Nanobody design against a MoaD/ThiS family protein

The target was a MoaD/ThiS family protein from Robiginitomaculaceae, or possibly one domain of it.

Target sequence: MQNIQVEFFGRISDRMGSKRFCDLDSAGMTVGQLRARLANDYEYDELLKPSIRPVINDVMVPEDTVISSQDRVAFFSPLSGG

Starting nanobody (112 residues, numbered sequentially): EVQLVESGGGLVQAGGSLRLSCVASGIGADLKVMAWYRQPPGNERDWVATIGGRSTYYADSVKGRFTVSRDNAKNTLYLQMNSLEPEDTATYYCWDQLRDIWGQGTLVTVSS

In silico complex, binder last:
């Protein structure tokens, strides 16, 4: 299974960096699952805040949106303090 | 495969309290990133609370009244609901966000 690039914008990039490559599950993975995996694997619960918005191909998407290997995935934190 | 079973729902008067449980079972069952959702009658499923490794987050409508917690020794997620209002009437579901697994739900009815 191919990796996808995941970008991080706002305060969350301080911990996650501006981008990471993540493996997609062979059975399909939703953006909500990806968020949970990243929060768990990097011990960074901040990603679980409701204010952190998932975006696929520049469109905000629901948590249950399935990610394809060609998608551009990002997580945005709101502007606060920064 | 991991399965989730909610319990603890029932009929309660406004101002009352209930504690919901969600027990995870199966090979590899452990609780990591978990959430509670609720579906009021005739409405869509709404987010209630999330618990990660160390942090909890709550919908504004339940903040200060509901507490999510976890007992890893029992593979059980809890939702303590205090100061219940009729608007809290819903079927409550637990969600294993990491595995994308939902329970069957437990009905909470809050009478005025």
């Amino acid at each position: 299974m191919q990796n996808i690039q995941v970008e991080f914008f706002g305060r969350i990039s301080d911990r996650m960096g501006s981008k990471r490559f993540c493996d997609l599950d062979s059975a399909g993975m939703t953006v909500g699952q990806l968020r949970a995996r990243l929060a768990n694997d990097y011990e960074y619960d901040e990603l679980l805040k409701p204010s952190i918005r998932p975006v696929i191909n520049d469109v905000m998407v629901p948590e249950d949106t399935v990610i394809s290997s060609q998608d551009r995935v990002a997580f945005f934190s709101p502007l606060s303090g920064g | 495969e991991v399965q989730l079973v909610e319990s603890g729902g029932g009929l309660v008067q406004a101002g009352g309290s209930l504690r919901l449980s969600c027990v995870a079972s199966g090979i590899g069952a452990d609780l990591k990133v978990m959430a509670w959702y609720r579906q009021p009658p005739g409405n869509e499923r709404d987010w209630v609370a999330t618990i990660g490794g160390r942090s909890t987050y709550y919908a504004d409508s339940v903040k200060g009244r509901f507490t999510v917690s976890r007992d890893n020794a029992k593979n059980t997620l809890y939702l303590q609901m205090n100061s219940l209002e009729p608007e809290d009437t819903a079927t409550y579901y637990c969600w294993d966000q990491l595995r994308d697994i939902w329970g069957q739900g437990t009905l909470v009815t809050v009478s005025s």

The site on the target comprised helical residues, including Gly32, Gln33, Ala36, Arg37, Asn40, Asp45 and Leu48, and loop residues such as Glu43, Lys49, Pro50 and Glu63. All structures and effects on binding described here were computed, not measured. Each step edited the baseline, the best design up to that point.

Step 1. Binder Thr50, which lay in CDR2 against target Leu48, was changed to Val. This variant was predicted to bind far less tightly than the baseline and was dropped. It could not be placed reliably on the target, so no contacts explained why exchanging a hydroxyl for a methyl cost so much.

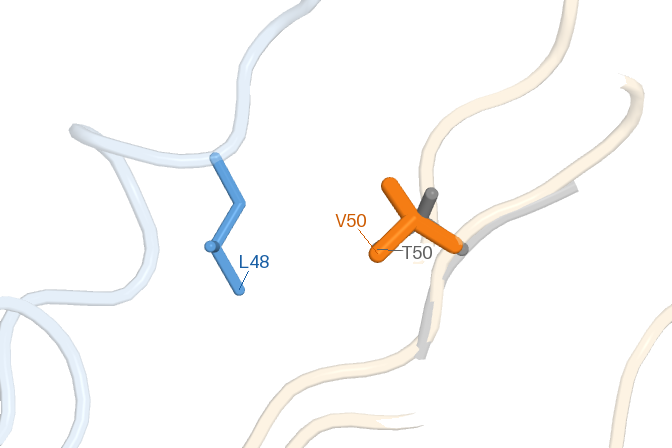
Thr50 to Val beside target Leu48, with the old side chain gray, the new one orange and target residues blue. In every panel, a dashed line is a polar contact in that particular model; the text goes by what most predictions agree on, which may be fewer bonds.

Step 2. The binder received Gly52 to Thr in CDR2 and Leu98 to Phe in CDR3. Gly52 had grazed target Asp45 and Leu48, while Leu98 had rested on target Ala36 and Arg37, its backbone hydrogen-bonded to Gln33. With both edits, the binder was expected to underperform the baseline badly, and they were discarded. No dependable complex emerged; either larger side chain may have crowded the interface.

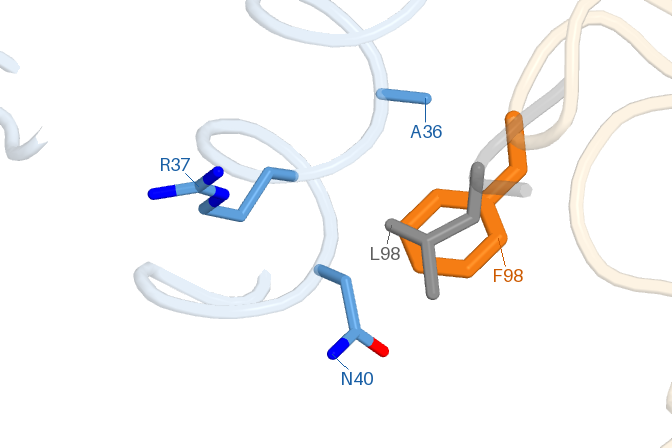
Leu98 to Phe with target Ala36, Arg37 and Asn40.

Step 3. The binder edits were Lys32 to Val in CDR1, with Gly53 to Lys and Tyr57 to Leu in CDR2. Lys32 had touched target Asn40, and the Gly53 backbone had hydrogen-bonded to target Asp45. Tyr57 had covered target Asp45, Leu48, Lys49 and Pro50 and bonded to the Asp45 backbone. Binding was expected to increase, and the variant became the baseline. Val32 still met Asn40, Leu57 retained Leu48 and Lys49, and Lys53 added a salt bridge to target Glu43. Binder Arg54 now also paired with Glu43, and binder Gln97 hydrogen-bonded to target Glu63. Charge pairing plausibly helped, although no edit was tested alone.

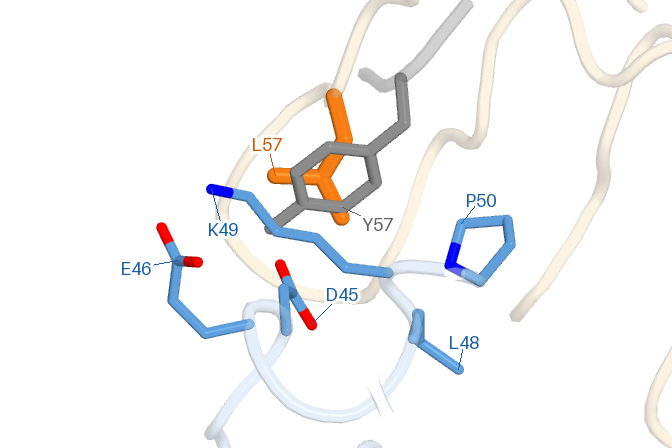
Tyr57 to Leu with target Asp45, Glu46, Leu48, Lys49 and Pro50.

Step 4. Binder Val33, a CDR1 residue seated against target Ala36 and Leu48, was changed to Arg. The predicted result was a large loss relative to the baseline, which stood. The binding arrangement became uncertain, probably because a long, charged side chain suited this small nonpolar patch poorly.

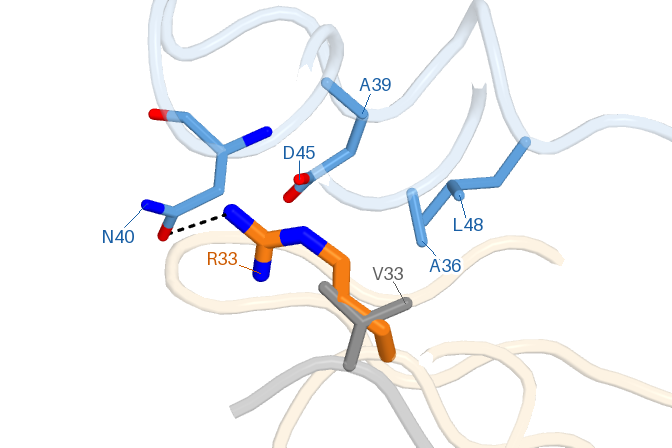
Val33 to Arg with target Ala36, Ala39, Asn40, Asp45 and Leu48.

Step 5. Binder Gly52, at the edge of target Asp45 and Leu48, became Ala, and binder Leu98, against target Ala36 and Arg37, became Ile. The model estimated that the pair diminished binding, and neither was kept. Ala52 pressed on Asp45, while Ile98 no longer reached Arg37. Binder Lys53 also lost its salt bridge to target Glu43, and binder Thr50 left Leu48. The added methyl may have shifted CDR2, but the different branching of Ile could also have mattered.

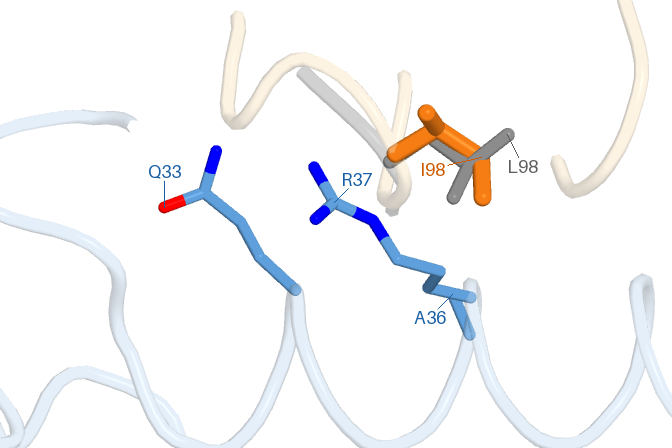
Leu98 to Ile with target Gln33, Ala36 and Arg37.

Step 6. The binder received Leu57 to Gly and Leu98 to Ile. These leucines had contacted target Leu48 and Lys49, and target Ala36 and Arg37, respectively. The edits appeared to leave predicted affinity far lower and were set aside. No trustworthy pose was found. Because the previous Ile98 variant had fared less badly, removing the side chain at 57 probably contributed.

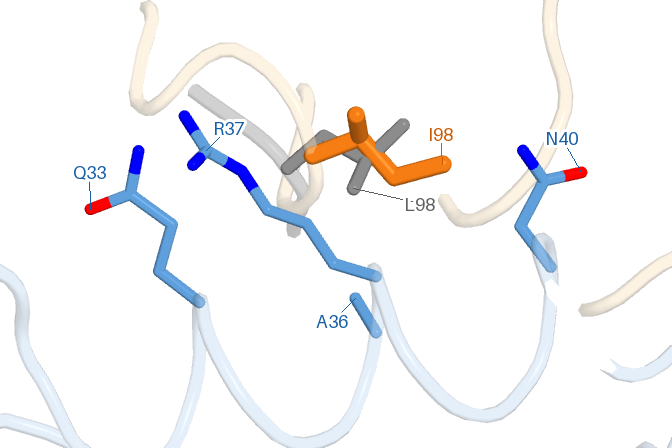
Leu98 to Ile with target Gln33, Ala36, Arg37 and Asn40.

Step 7. Binder Arg54, salt-bridged to target Glu43, became Asn, and binder Leu98, lying on target Ala36 and Arg37, became Val. The variant was predicted to bind much less tightly than the baseline and was rejected. Both positions kept their backbone hydrogen bonds, to target Asp45 and Gln33 respectively, but lost their other contacts. Asn lacked the charge and Val presumably the reach, though their shares of the loss could not be separated.

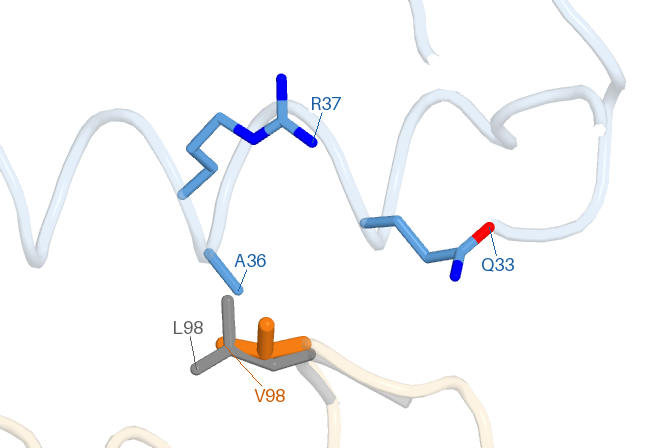
Leu98 to Val with target Gln33, Ala36 and Arg37.

Step 8. Binder Gln97 in CDR3 was changed to Met. It had touched target Ala36 and hydrogen-bonded to target Glu63 and the Gly32 backbone. With Met included, the binder was expected to outbind the baseline, and the edit was carried forward. Met97 gave up those bonds and only brushed target Gly32, Gln33, Arg35, Ala36 and Leu48. Binder Arg99 gained a backbone hydrogen bond to Gln33, while binder Val32 left target Asn40. A flexible nonpolar side chain may have suited the surroundings of Ala36 and Leu48, although such light contacts explained little.

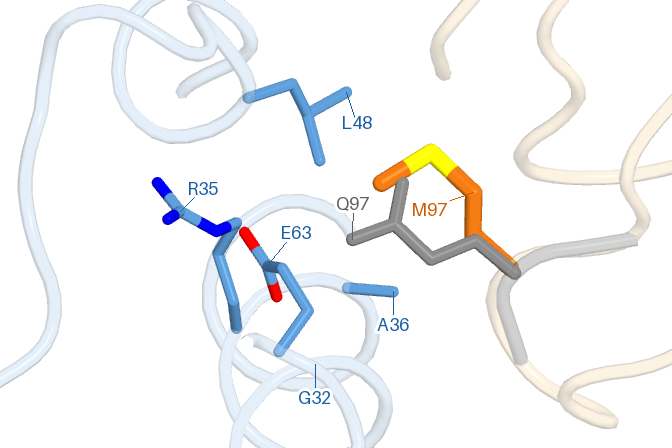
Gln97 to Met with target Gly32, Arg35, Ala36, Leu48 and Glu63.

Step 9. Binder Lys53, which lay along target Asn40 and formed a salt bridge with Glu43, was changed to Ser. Binding was expected to decrease relative to the baseline, so Lys stayed. Ser53 kept the backbone bond to target Asp45 and added a side-chain hydrogen bond to it, but lost Asn40 and Glu43. The new bond apparently could not replace a long, positively charged side chain.

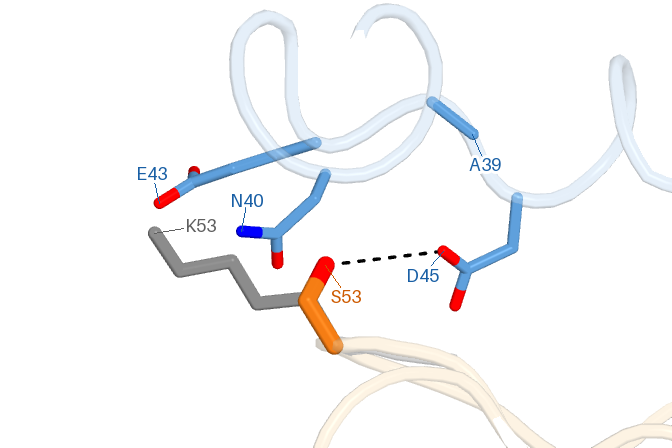
Lys53 to Ser with target Ala39, Asn40, Glu43 and Asp45.

Step 10. Binder Thr50, against target Leu48, became Val, and binder Asp100, in CDR3 against target Gln33, became Asn. The computed result was a gain in binding, and the variant became the baseline. Both residues kept their partners. Binder framework residue Trp47 gained target Lys49, and binder Leu57 moved from Leu48 toward target Asp45 and Glu46. Val plausibly suited the nonpolar Leu48, yet the same edit had fared very poorly in step 1. Its effect therefore seemed to depend on Asn100 or on the edits adopted in between.

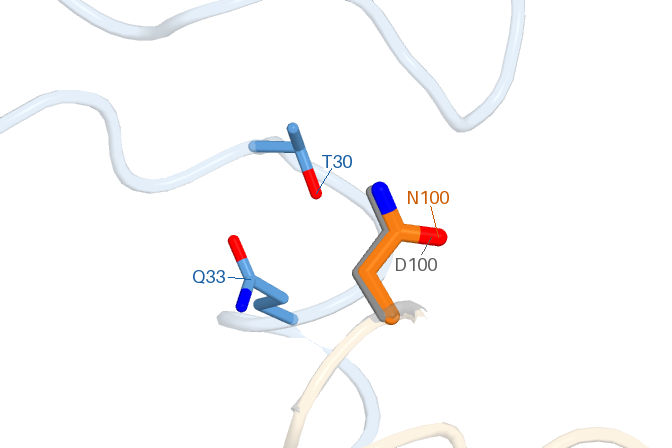
Asp100 to Asn with target Thr30 and Gln33.

Step 11. The binder received Val50 to Thr, Leu57 to Asp and Met97 to Leu. Val50 and Met97 had both contacted target Leu48, and Leu57 had lain across target Asp45, Glu46 and Lys49. The model estimated that the edits greatly diminished binding, and none was retained. The complex could not be modelled with confidence. Repulsion between Asp57 and the acidic target residues was one possible cause, and disturbed packing around Leu48 another.

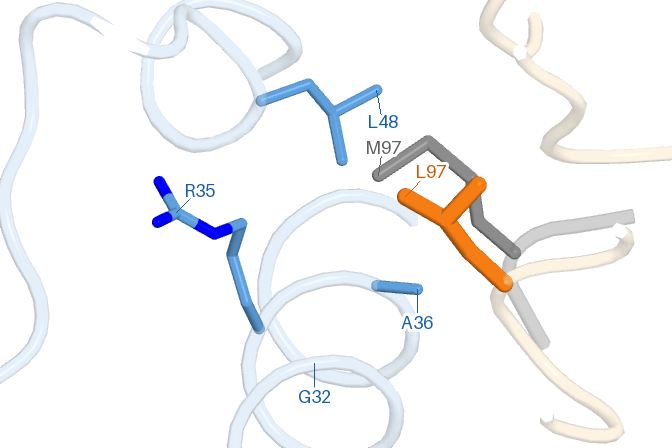
Met97 to Leu with target Gly32, Arg35, Ala36 and Leu48.

Step 12. Binder Val50, beside target Leu48, became Thr, and binder Leu98, on target Ala36 and Arg37, became Glu. Predicted affinity came out far lower, leaving the baseline in place. Thr50 still met Leu48. Glu98 hydrogen-bonded to target Asn40 but lost Arg37, despite their opposite charges, and the contacts that binder Trp47 and Leu57 had gained in step 10 disappeared. Both edits added polarity where nonpolar packing may have been more useful.

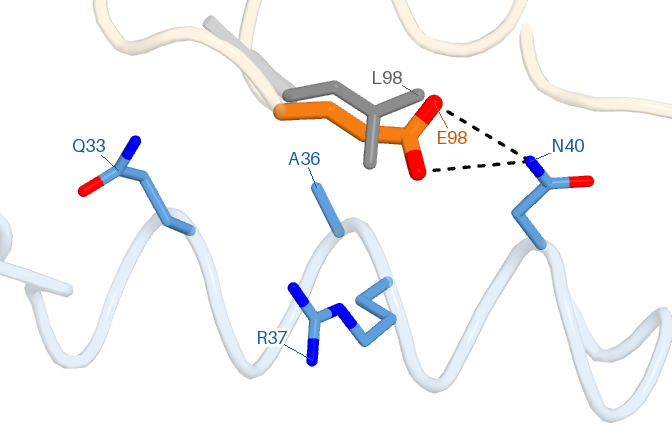
Leu98 to Glu with target Gln33, Ala36, Arg37 and Asn40.

Step 13. The binder edits were Val33 to Ala and, in CDR2, Ser55 to Ile. Val33 had contacted target Ala36, Asn40 and Leu48, and Ser55 had hydrogen-bonded to target Asp45 through backbone and side chain. The variant was predicted to bind far less tightly and was dropped. Its placement was unreliable. Ala may have left a gap, and Ile had no hydroxyl to offer Asp45.

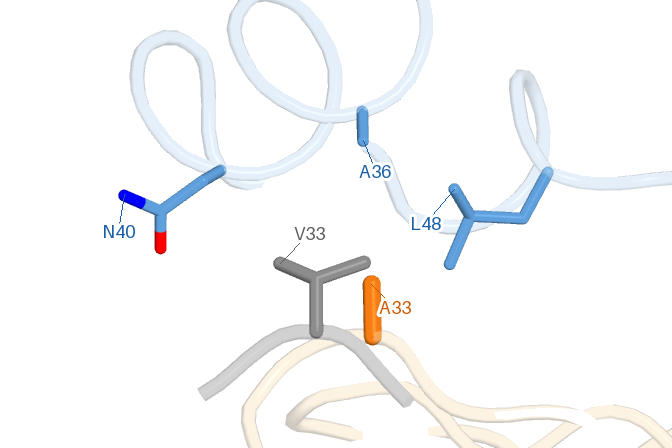
Val33 to Ala with target Ala36, Asn40 and Leu48.

Step 14. Binder Lys53, in contact with target Asn40 and paired with Glu43, was changed to His. With this edit, the binder was expected to fall well short of the baseline, so Lys again remained. His53 held only the backbone bond to target Asp45, and binder Trp47 lost target Lys49. Like Ser, the shorter and largely neutral His probably lacked the reach and charge needed for Glu43.

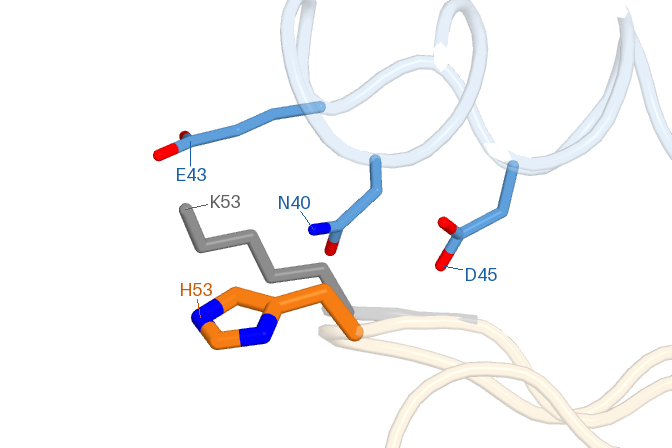
Lys53 to His with target Asn40, Glu43 and Asp45.

Step 15. Binder Arg54, with its salt bridge to target Glu43 and backbone bond to target Asp45, was changed to Lys. Binding was expected to stay about level with the baseline, which was retained. Lys54 reproduced both interactions, suggesting that a positive charge on a long side chain mattered more than which residue supplied it.

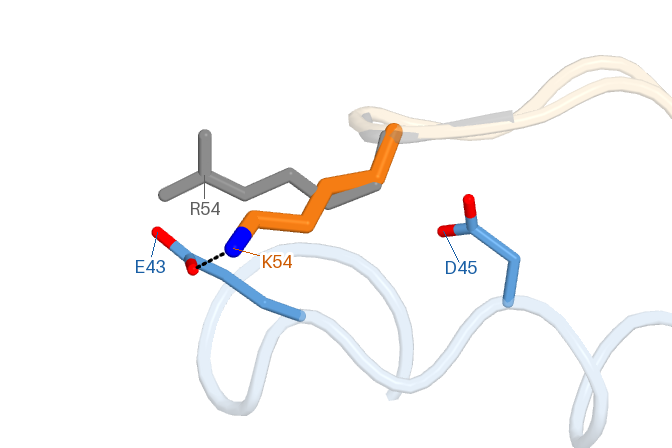
Arg54 to Lys with target Glu43 and Asp45.

Step 16. Binder Val50, against target Leu48, became Leu, and binder Leu98, against target Ala36 and Arg37, became Trp. The predicted result was a large loss of binding, and the pair was discarded. Both residues kept their partners, and Trp98 also reached target Asn40. However, binder Val33 lost Asn40 and binder Trp47 lost target Lys49. Extra bulk at either position may have displaced neighbouring contacts.

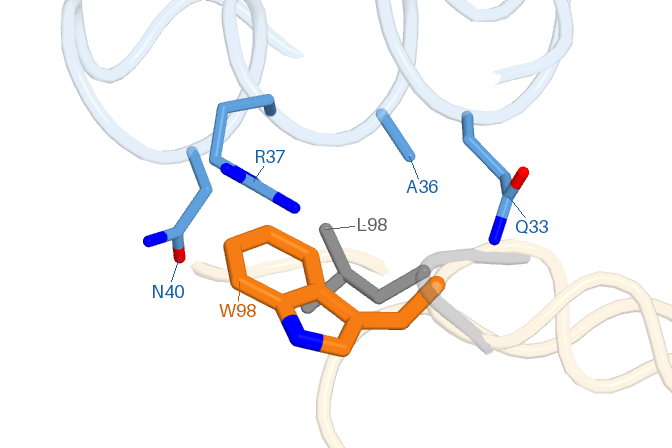
Leu98 to Trp with target Gln33, Ala36, Arg37 and Asn40.

Step 17. The binder received Gly52 to Tyr, Ser55 to Tyr and, in CDR3, Arg99 to Thr. Gly52 had skimmed target Asp45 and Leu48, Ser55 had hydrogen-bonded to Asp45, and Arg99 had lightly touched target Gln33. The model estimated that the edits sharply diminished binding, and they were rejected. No reliable arrangement was obtained, perhaps because aromatic rings could not fit where CDR2 approached Asp45.

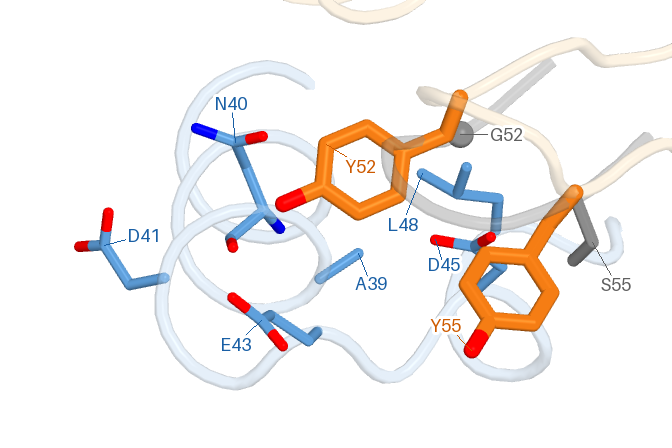
Gly52 to Tyr and Ser55 to Tyr, laid onto the earlier design's pose, with target Asn40, Glu43, Asp45 and Leu48.

Step 18. Binder Gly52, close to target Asp45 and Leu48, was changed to Tyr alone. This appeared to leave predicted affinity far lower, and Gly was kept. Again the binder could not be positioned with any certainty. Tyr52 was thus enough by itself to cause a large predicted loss, and the earlier Ala and Thr variants were consistent with there being little room here.

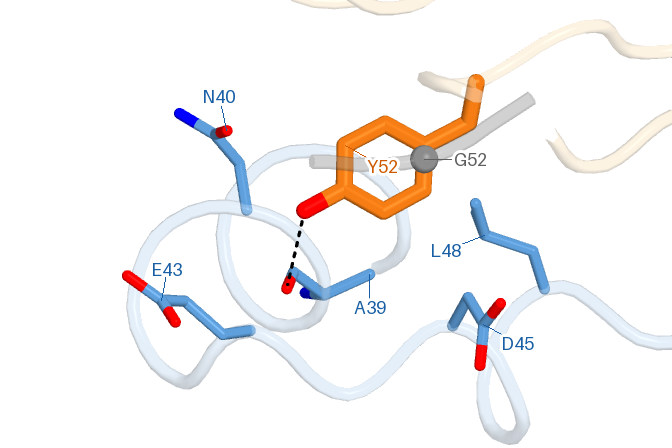
Gly52 to Tyr with target Ala39, Asn40, Glu43, Asp45 and Leu48.

The best design overall came from step 10 and carried Lys32 to Val, Thr50 to Val, Gly53 to Lys, Tyr57 to Leu, Gln97 to Met and Asp100 to Asn. It was predicted to bind far better than the starting nanobody, with a confidently modelled interface.

Final sequence: EVQLVESGGGLVQAGGSLRLSCVASGIGADLVVMAWYRQPPGNERDWVAVIGKRSTLYADSVKGRFTVSRDNAKNTLYLQMNSLEPEDTATYYCWDMLRNIWGQGTLVTVSS

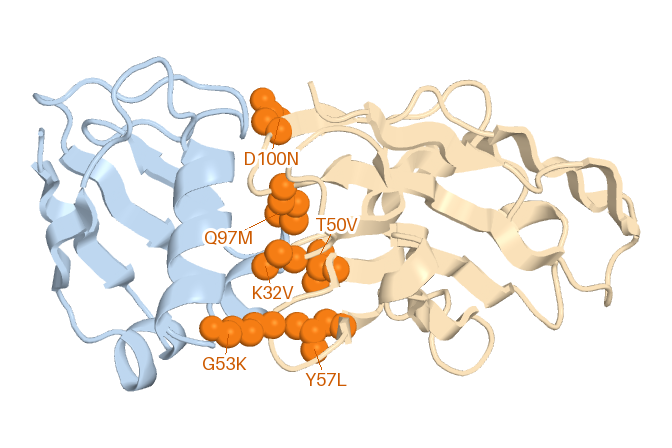
The whole final complex, with the target pale blue, the binder pale orange and side chains that differ from the start as orange spheres.

Against this target, the predictions favored long, positive side chains facing Glu43: Lys at binder position 53, and Arg or Lys at 54. They favored a closely fitting CDR2, with Gly at 52, the backbone of 53 to 55 bonded to target Asp45, and Ser55 adding its hydroxyl. Around target Ala36 and Leu48, they favored moderately sized nonpolar residues, namely binder Val33, Met97 and Leu98, with Val50 favored only in the later design alongside Asn100. Binder Trp47 and Leu57 covered the region of target Lys49, while Asn100 met target Gln33.

The predictions argued most directly against Arg at binder position 33, bulk at 52, and Ser or His at 53. Variants that replaced Leu98, put Ile or Tyr at 55, or put Gly or Asp at 57 also fared poorly, although each carried other edits that may have shared the blame.